Marinomonas YraN and a Three-Helix Minibinder: Reading an Interface One Mutant at a Time

The target is a YraN family protein from the bacterium Marinomonas, and the sequence shown may be only one domain of it. The binder is a minibinder of 77 residues folded into three helices.

Target sequence: MQRKQAQTNDLPLKKTIGNQAEKLAKLFLENENLTFIENNFLCQFGEIDLIFTDSNSIIFVEVRYRSSKSRGSAAESITLSKQRKVSKSAQYWLKKQQLELSPIRFDAILFDGEVSINNLNWIKAIF

Starting design: MNREVERAFRLMMLVARAVRKESDDEELDRIVDKYLKEFRRIVRESKGDSPEELLQKLRELFEEFMKAVRERLAELQ

Co-folded model of the target and the binder:
């Protein structure tokens, strides 16, 4: 394979902005005393954008962005179907790591407008 | 209590793996090696500790490990 698929020149703009949002979210959370474990976990039930620990809990983080719209908070954008997929994916991940009994939390990072620290909203325990 | 020690070790290994995947930095490698070695030493030498005392030592070590990693990563910016 000559190069990774995510590095092609014809990547959609949405994917490029999404990658920037995830990188900025990771840096932000590291500066908030969370420690990075893994990004872009994919399994049969769905995917998880970022996984962190705070020494006690495993924190699963959804990263969302949207261009300047009059929409509500990120919590209003996360459907019950998405919540179920994220929960199943988290349990699958915990089983693989043999961490099934760990305390867990689900957070979101929302960028409302441009992907920047000033537009970042960290919502803890969204569900 | 052995399950809590195993959990602490798995978390430390997950952070160590993430660090090594994200960076080729030799100082980060030394930090990882130092703290994994110290974790194993604390468990090995815990004969006089209650389970609660052992777990507290390992939590403090993990917090020191995570701080050392974050500080070195900040230096590399």

How does this starting design sit? Helix 1 and helix 3 face the target, while helix 2 makes no listed contact. Along helix 1, binder Arg7 and Arg10 hydrogen-bond to the target's loops at Asn56, Ser102 and Gln98. Leu14, Val15 and Ala18 lie against target Ile37, Trp93, Gln97, Thr35 and Phe36, and Glu22 forms a salt bridge with target Lys26. On helix 3, Phe62 and Met66 cover target Thr53, Ser55 and Thr35, and Arg70 hydrogen-bonds to target Asn33. Structures and outcomes alike are computed, not measured: each verdict on binding rests on how the interface scores in a predicted structure. The starting design is our first baseline.

Problem: Take Ala18Leu, Glu63Asn and Arg70Glu together. Ala18 rests on target Phe36 and Ile37, Glu63 just grazes target Ser55, and Arg70 holds target Asn33. What happens when one residue grows, one loses its charge and one reverses it?

Solution: The mutant is predicted to bind much worse, and the baseline stays. The model finds no trustworthy placement on the target, so there are no new contacts to read. Glu70 would put a negative charge near the target's Glu30, a likely handicap, but Leu18 is also bulkier than what it replaces, and the trio cannot separate them.

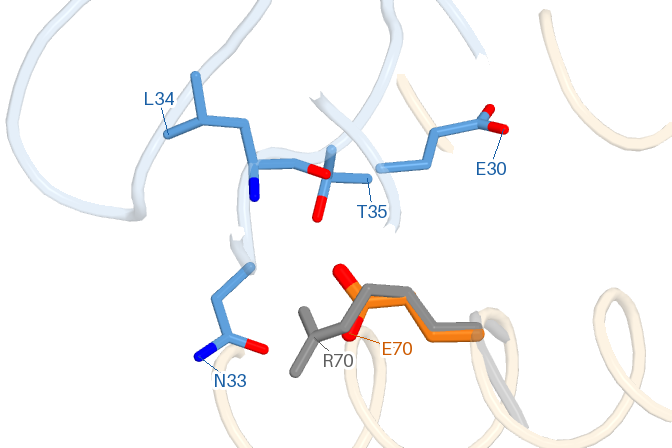
Arg70Glu laid onto the earlier design's pose, with the old side chain in gray, the new one in orange and target residues Glu30, Asn33, Leu34 and Thr35 in blue. Dashes in these pictures mark polar contacts in a single prediction; some don't hold up in repeat predictions, and the text doesn't count them.

Problem: Now Ala18Ser with Met66Gly. Ala18 again starts against target Phe36 and Ile37, and Met66 covers target Thr35 and Ser55. Can the interface afford to trade a large greasy side chain for none at all, while gaining one hydroxyl?

Solution: This mutant is predicted to bind better, and both mutations enter the baseline. Ser18 hydrogen-bonds to the backbone of target Ile37 and still rests on that residue, while Gly66 keeps only a faint touch on Thr35. Elsewhere, Leu11 reaches target Thr53, Arg59 reaches Asn56 and Arg70 reaches Glu30, though Glu22 loses its salt bridge with Lys26. The small polar serine probably suits this spot, but the two mutations came as a pair.

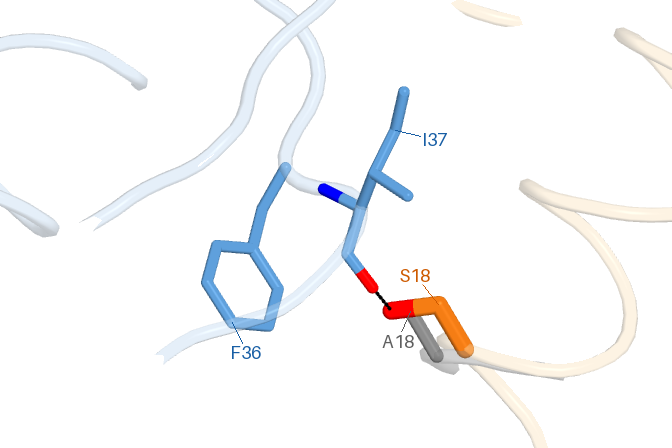
Ala18Ser beside target residues Phe36 and Ile37.

Problem: Next come Leu14Phe and Glu63Ile. In the baseline, Leu14 sits against target Trp93 and Gln97, and Glu63 has only a slight contact with Ser55. Does a larger, aromatic side chain grip this patch more firmly?

Solution: It is predicted to bind much worse, so the baseline is unchanged. Yet Phe14 touches more of the target than Leu14 did: Ile37, Trp93, Gln97 and Leu99. Ile63 gains Asn33. The cost appears in the neighbors, since Arg10 loses its hold on target Gln98 and Ser18 leaves Ile37. Perhaps the bulkier ring displaces them, though Glu63Ile may share the blame.

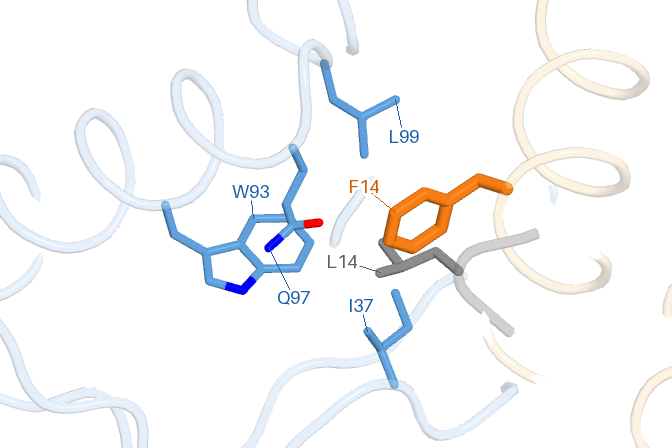
Leu14Phe beside target residues Ile37, Trp93, Gln97 and Leu99.

Problem: Leu14Met is paired with Arg59Tyr. Leu14 rests on target Trp93 and Gln97, and Arg59, on helix 3, hydrogen-bonds to target Asn56. Is a different nonpolar side chain at 14 good enough, with an aromatic one at 59?

Solution: Much worse is the prediction for this mutant, and the baseline holds. No dependable docked arrangement emerges, so the contacts cannot explain the result. Met14 remains nonpolar, whereas Tyr59 gives up a positive charge, which may matter more; the pair leaves that open.

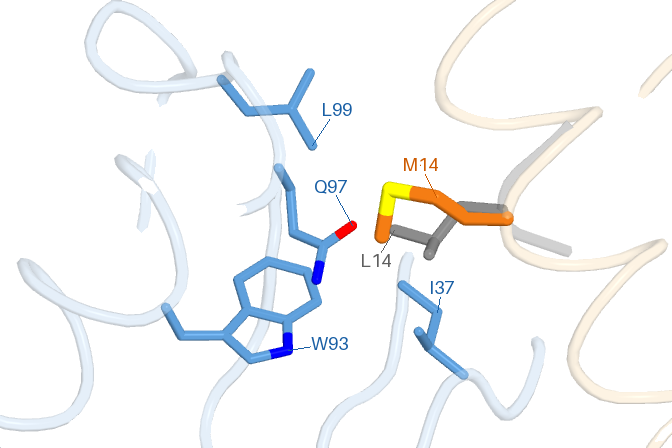
Leu14Met beside target residues Ile37, Trp93, Gln97 and Leu99.

Problem: Three mutations arrive at once: Arg10Gln, Val15Pro and Phe62Glu. Arg10 hydrogen-bonds to target Gln98, Val15 rests on target Thr35, and Phe62 covers Thr53 and Ser55. Which of these contacts could survive?

Solution: None can be confirmed, because the model does not place this mutant reliably. It is predicted to bind much worse, and the baseline stays as it was. Proline is a poor fit inside a helix, so Val15Pro is a natural suspect, although the other two mutations changed at the same time.

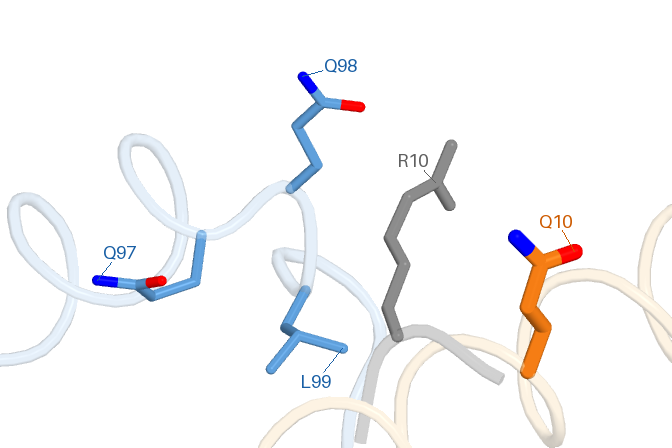
Arg10Gln laid onto the earlier design's pose, near target residues Gln97, Gln98 and Leu99.

Problem: Consider Leu14Ile with Arg59Ala. Leu14 still touches target Trp93 and Gln97, and Arg59 still bonds to Asn56. Isoleucine has the same size and greasiness as leucine but a different shape. Is that close enough?

Solution: The pair is predicted to bind much worse than the baseline, which is kept. Again the predicted complex is too uncertain to yield contacts. Ala59 has no polar group with which to replace arginine's hydrogen bond, a plausible part of the loss, but the effect of Ile14 cannot be told apart from it.

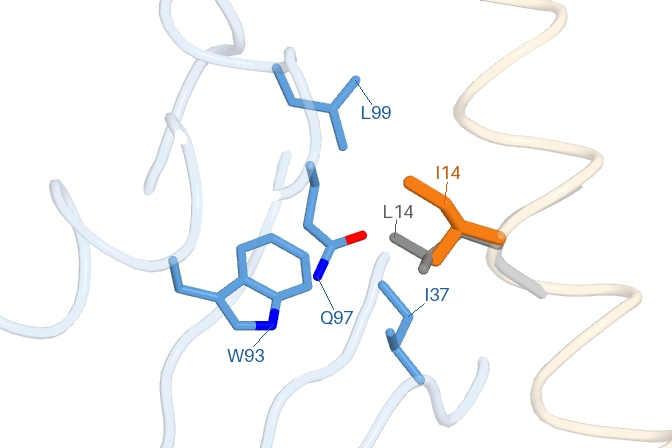
Leu14Ile laid onto the earlier design's pose, near target residues Ile37, Trp93, Gln97 and Leu99.

Problem: Arg7Thr, Arg10Leu and Phe62Gln are made together. Arg7 hydrogen-bonds to target Ser102 and to the backbone of Asn56, and also lies on Leu99. Arg10 bonds to Gln98, and Phe62 covers Thr53 and Ser55. Can shorter or greasier side chains stand in for two arginines?

Solution: Not according to the model, which predicts much worse binding; the baseline does not move. Thr7 meets only Ser102, and Leu10 rests on Gln98 without a hydrogen bond. Gln62 does bond to the backbone of Ser55, and Arg3, Arg17 and Ser18 pick up contacts of their own. Those gains seem not to repay the arginines' lost hydrogen bonds, though no single mutation can be blamed.

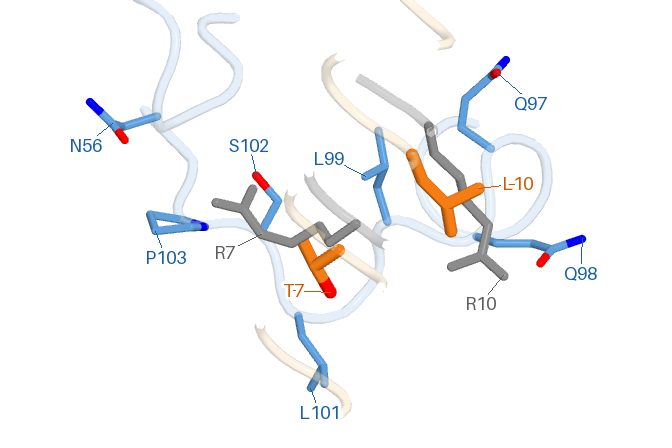
Arg7Thr and Arg10Leu near target residues Asn56, Gln97, Gln98, Leu99, Leu101, Ser102 and Pro103.

Problem: Here two neighbors on helix 1 become large aromatics: Arg10Tyr and Leu11Trp. Arg10 bonds to target Gln98, and Leu11 rests on Thr53 and Ser55. Is there room for both?

Solution: Probably not. The mutant is predicted to bind much worse, the baseline remains, and no believable pose is left to examine. Crowding by two bulky rings is a reasonable inference, but the loss of arginine's charge could contribute as well.

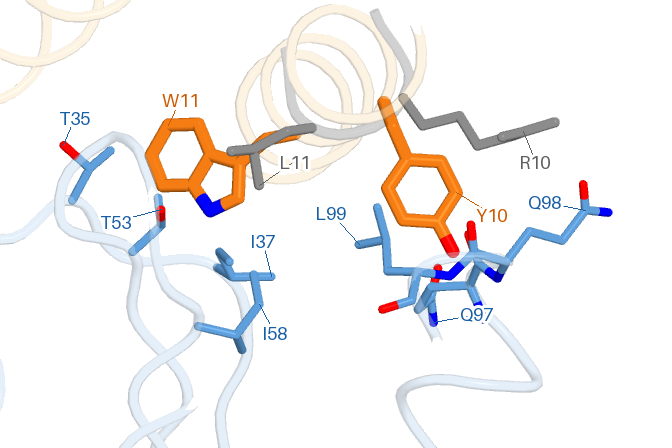
Arg10Tyr and Leu11Trp laid onto the earlier design's pose, near target residues Thr35, Ile37, Thr53, Ile58, Gln97, Gln98 and Leu99.

Problem: Asp24Glu stands alone. Asp24 lies in a loop of the binder and has no steady contact with the target. What does one extra carbon do, with the charge unchanged?

Solution: Very little: the mutant is predicted to bind about as well as the baseline, and it is not carried forward. Glu24 makes no steady contact either. Arg59 stops resting on target Asn56 and Gln77 leaves Leu27, apparently without much consequence. A like-for-like swap away from the interface gives the target little to notice.

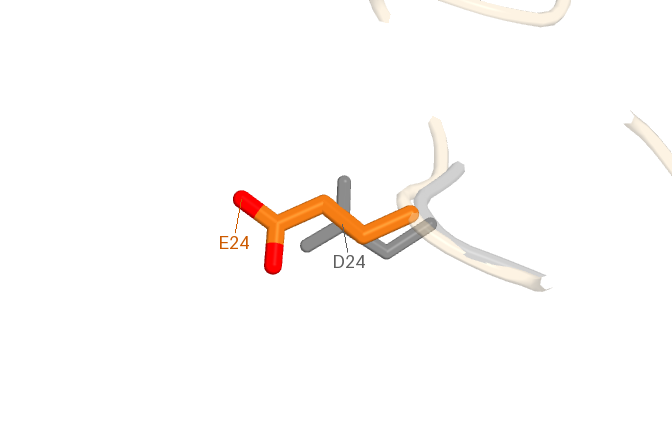
Asp24Glu, with no target residue close enough to be drawn.

Problem: Ser50Thr, Pro51Leu and Gln56Arg fall in a loop and at the start of helix 3. None of the three old residues touches the target steadily. Can changes out here be felt at the interface?

Solution: Hardly. This mutant is predicted to bind about equally well, and the baseline stands. Thr50, Leu51 and Arg56 make no steady contact with the target, and the one listed loss is Arg59 resting on Asn56. Distance from the target is the likely reason so little changes.

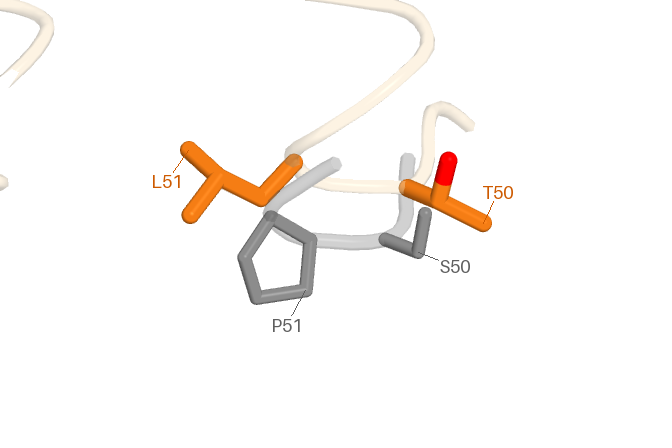
Ser50Thr and Pro51Leu, with no target residue close enough to be drawn.

Problem: Arg59Lys and Arg70Lys keep both positive charges. Arg59 bonds to target Asn56, while Arg70 rests on Glu30 and Asn33 and bonds to Thr35. Is charge all that these positions need?

Solution: The mutant is predicted to bind worse, though less drastically than several before it, and the baseline stays. Lys59 only skims Ser55, and Lys70 shifts to Asn31. Glu22 recovers its salt bridge with Lys26, yet that does not rescue the design. Since the charge is kept, arginine's greater capacity for hydrogen bonds may be what is missed, at one position or both.

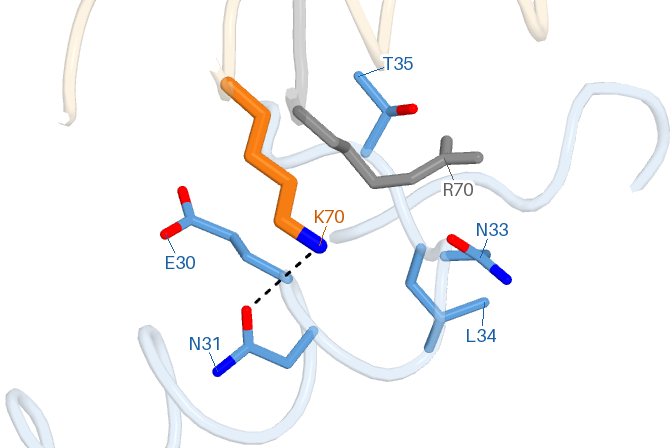
Arg70Lys near target residues Glu30, Asn31, Asn33, Leu34 and Thr35.

Problem: Arg3Ala is combined with Phe62Glu. Arg3 has a marginal contact with target Leu101, and Phe62 covers Thr53 and Ser55. Does an acidic side chain in place of a large aromatic one upset helix 3?

Solution: Apparently not: the mutant is predicted to bind about the same, and the baseline is retained. Ala3 touches nothing steadily. Glu62 rests on Ser55, and its backbone hydrogen-bonds to that residue, while contact with Thr53 disappears. The surviving contact at Ser55 may be why the aromatic ring is not missed.

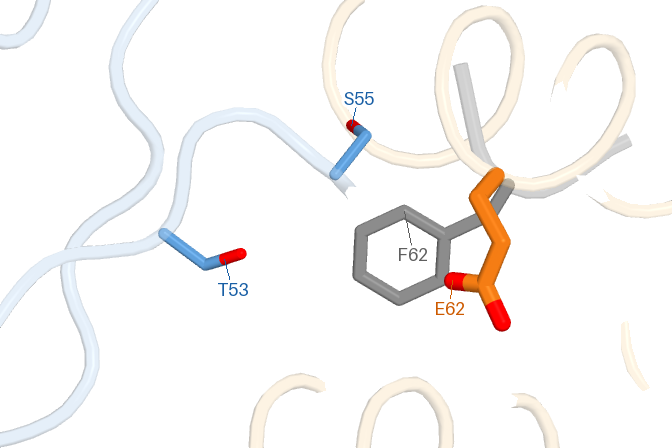
Phe62Glu near target residues Thr53 and Ser55.

Problem: Arg59Ile comes by itself. Arg59 hydrogen-bonds to target Asn56 and rests on it. What if that charged side chain becomes purely nonpolar?

Solution: The mutant is predicted to bind much worse, and the baseline is unchanged. Once more the model cannot settle on a pose. With no other mutation present, the loss belongs to this one. Isoleucine's side chain cannot hydrogen-bond to Asn56, which probably matters, though without a pose the contacts cannot confirm it.

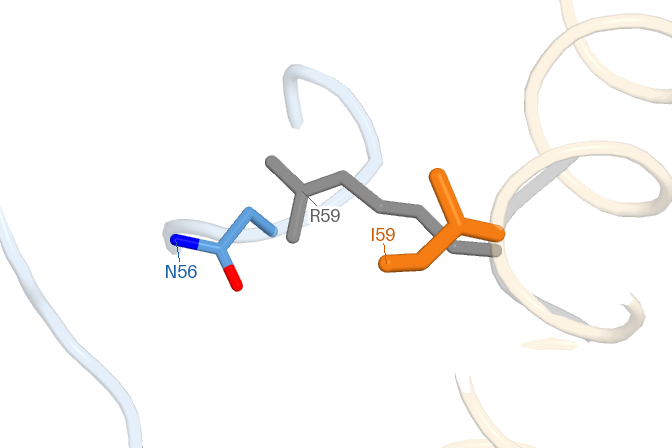
Arg59Ile laid onto the earlier design's pose, near target residue Asn56.

Problem: Glu22Gln is also a lone mutation. In the baseline, Glu22 rests on target Phe36 and no longer has its salt bridge with Lys26. Should an acid facing a lysine be made neutral?

Solution: Here, yes. The mutant is predicted to bind better, and Gln22 joins the baseline. It hydrogen-bonds to Lys26 and keeps its place on Phe36. A neutral polar side chain that serves both neighbors is a likely reason for the gain.

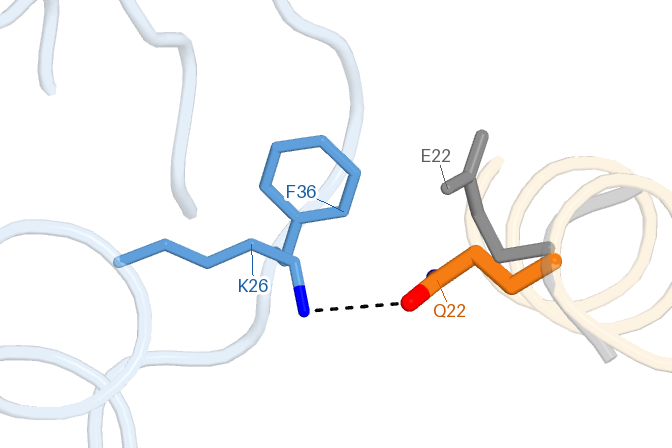
Glu22Gln near target residues Lys26 and Phe36.

Problem: Leu36Ile, Gln56Arg and Phe62Gly are tried together. The binder's Leu36, on helix 2, and Gln56 have no steady target contact; Phe62 covers target Thr53 and Ser55. What remains when that ring is removed altogether?

Solution: The trio is predicted to bind better, and all three mutations enter the baseline. Gly62 keeps a hydrogen bond from its backbone to Ser55, while Ile36 and Arg56 still make no steady contact. Leu11 now also reaches target Asn56, perhaps because the smaller glycine leaves more freedom nearby. The contacts do not show which mutation earns the gain.

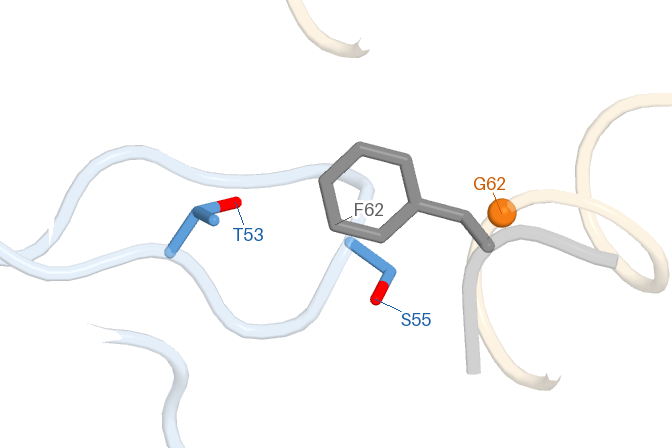
Phe62Gly near target residues Thr53 and Ser55.

Problem: Val15Ser changes one residue in the middle of helix 1. Val15 rests on target Thr35. Serine is small and polar; does it serve here as it seemed to at position 18?

Solution: No. The mutant is predicted to bind much worse, and the baseline stays. Ser15 makes only fleeting contact with Thr35 and Thr53. Arg7 loses its hydrogen bonds to Asn56 and Ser102, while Arg59 gains one to Asn56. Giving up valine's nonpolar surface is the likely cause.

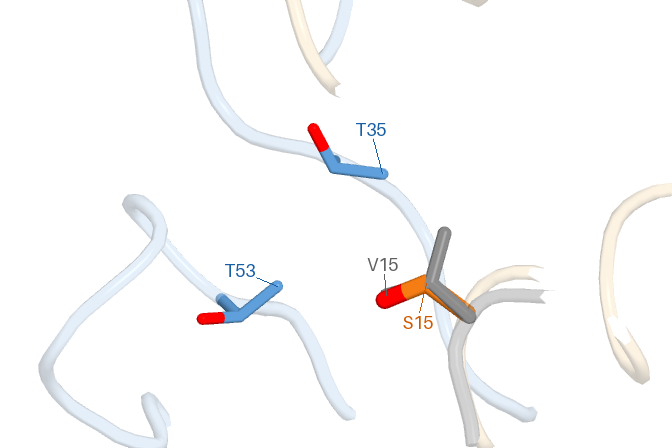
Val15Ser near target residues Thr35 and Thr53.

The overall best is therefore the baseline carrying Ala18Ser, Met66Gly, Glu22Gln, Leu36Ile, Gln56Arg and Phe62Gly. It is predicted to bind much better than the starting design.

Final design: MNREVERAFRLMMLVARSVRKQSDDEELDRIVDKYIKEFRRIVRESKGDSPEELLRKLRELGEEFGKAVRERLAELQ

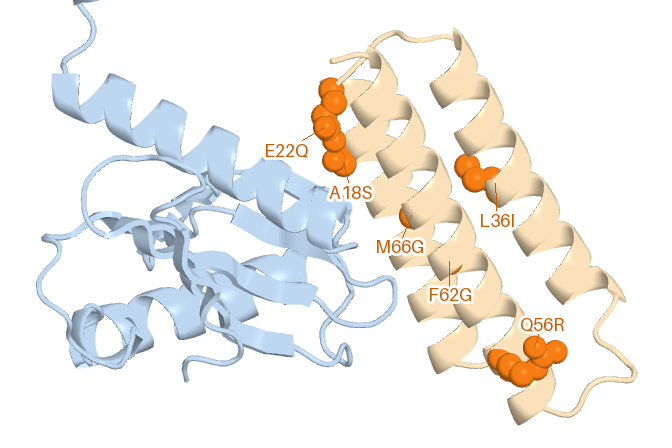
The whole final complex, with the target in pale blue, the binder in pale orange and the side chains that differ from the start as orange spheres.

What does this target want from a binder? The predictions favor a first helix that carries most of the interface. Its nonpolar stripe is Leu11, Leu14 and Val15, set against target Thr53, Ile37, Trp93 and Thr35. Valine at 15 has the clearest support, since serine alone is costly there. Leucine at 14 outdoes phenylalanine, methionine and isoleucine, though each came with a second mutation.

Around that stripe, the predictions favor side chains that can hydrogen-bond. Arg7 and Arg10 serve target Asn56, Ser102 and Gln98, and every replacement tried fared much worse, always in company. Position 18 favors a small serine over a bulky leucine, again with partners present, and position 22 favors neutral glutamine over glutamate, a result that stands on its own.

On helix 3, arginine is favored at 59 and 70. Isoleucine at 59 fails alone, yet Arg59 has no listed contact in the final design, so its role is not fully explained. At 70, glutamate and lysine both lost ground alongside other mutations. Position 62 does not need its aromatic ring: glutamate is tolerated and glycine belongs to a better trio, although glutamine appeared in a much worse one.

What is best avoided, then, is proline within helix 1, bulky aromatics at 10, 11 and 14, and the loss of the arginines. Changes at 24, 50, 51 and 56, away from the target, are expected to matter little.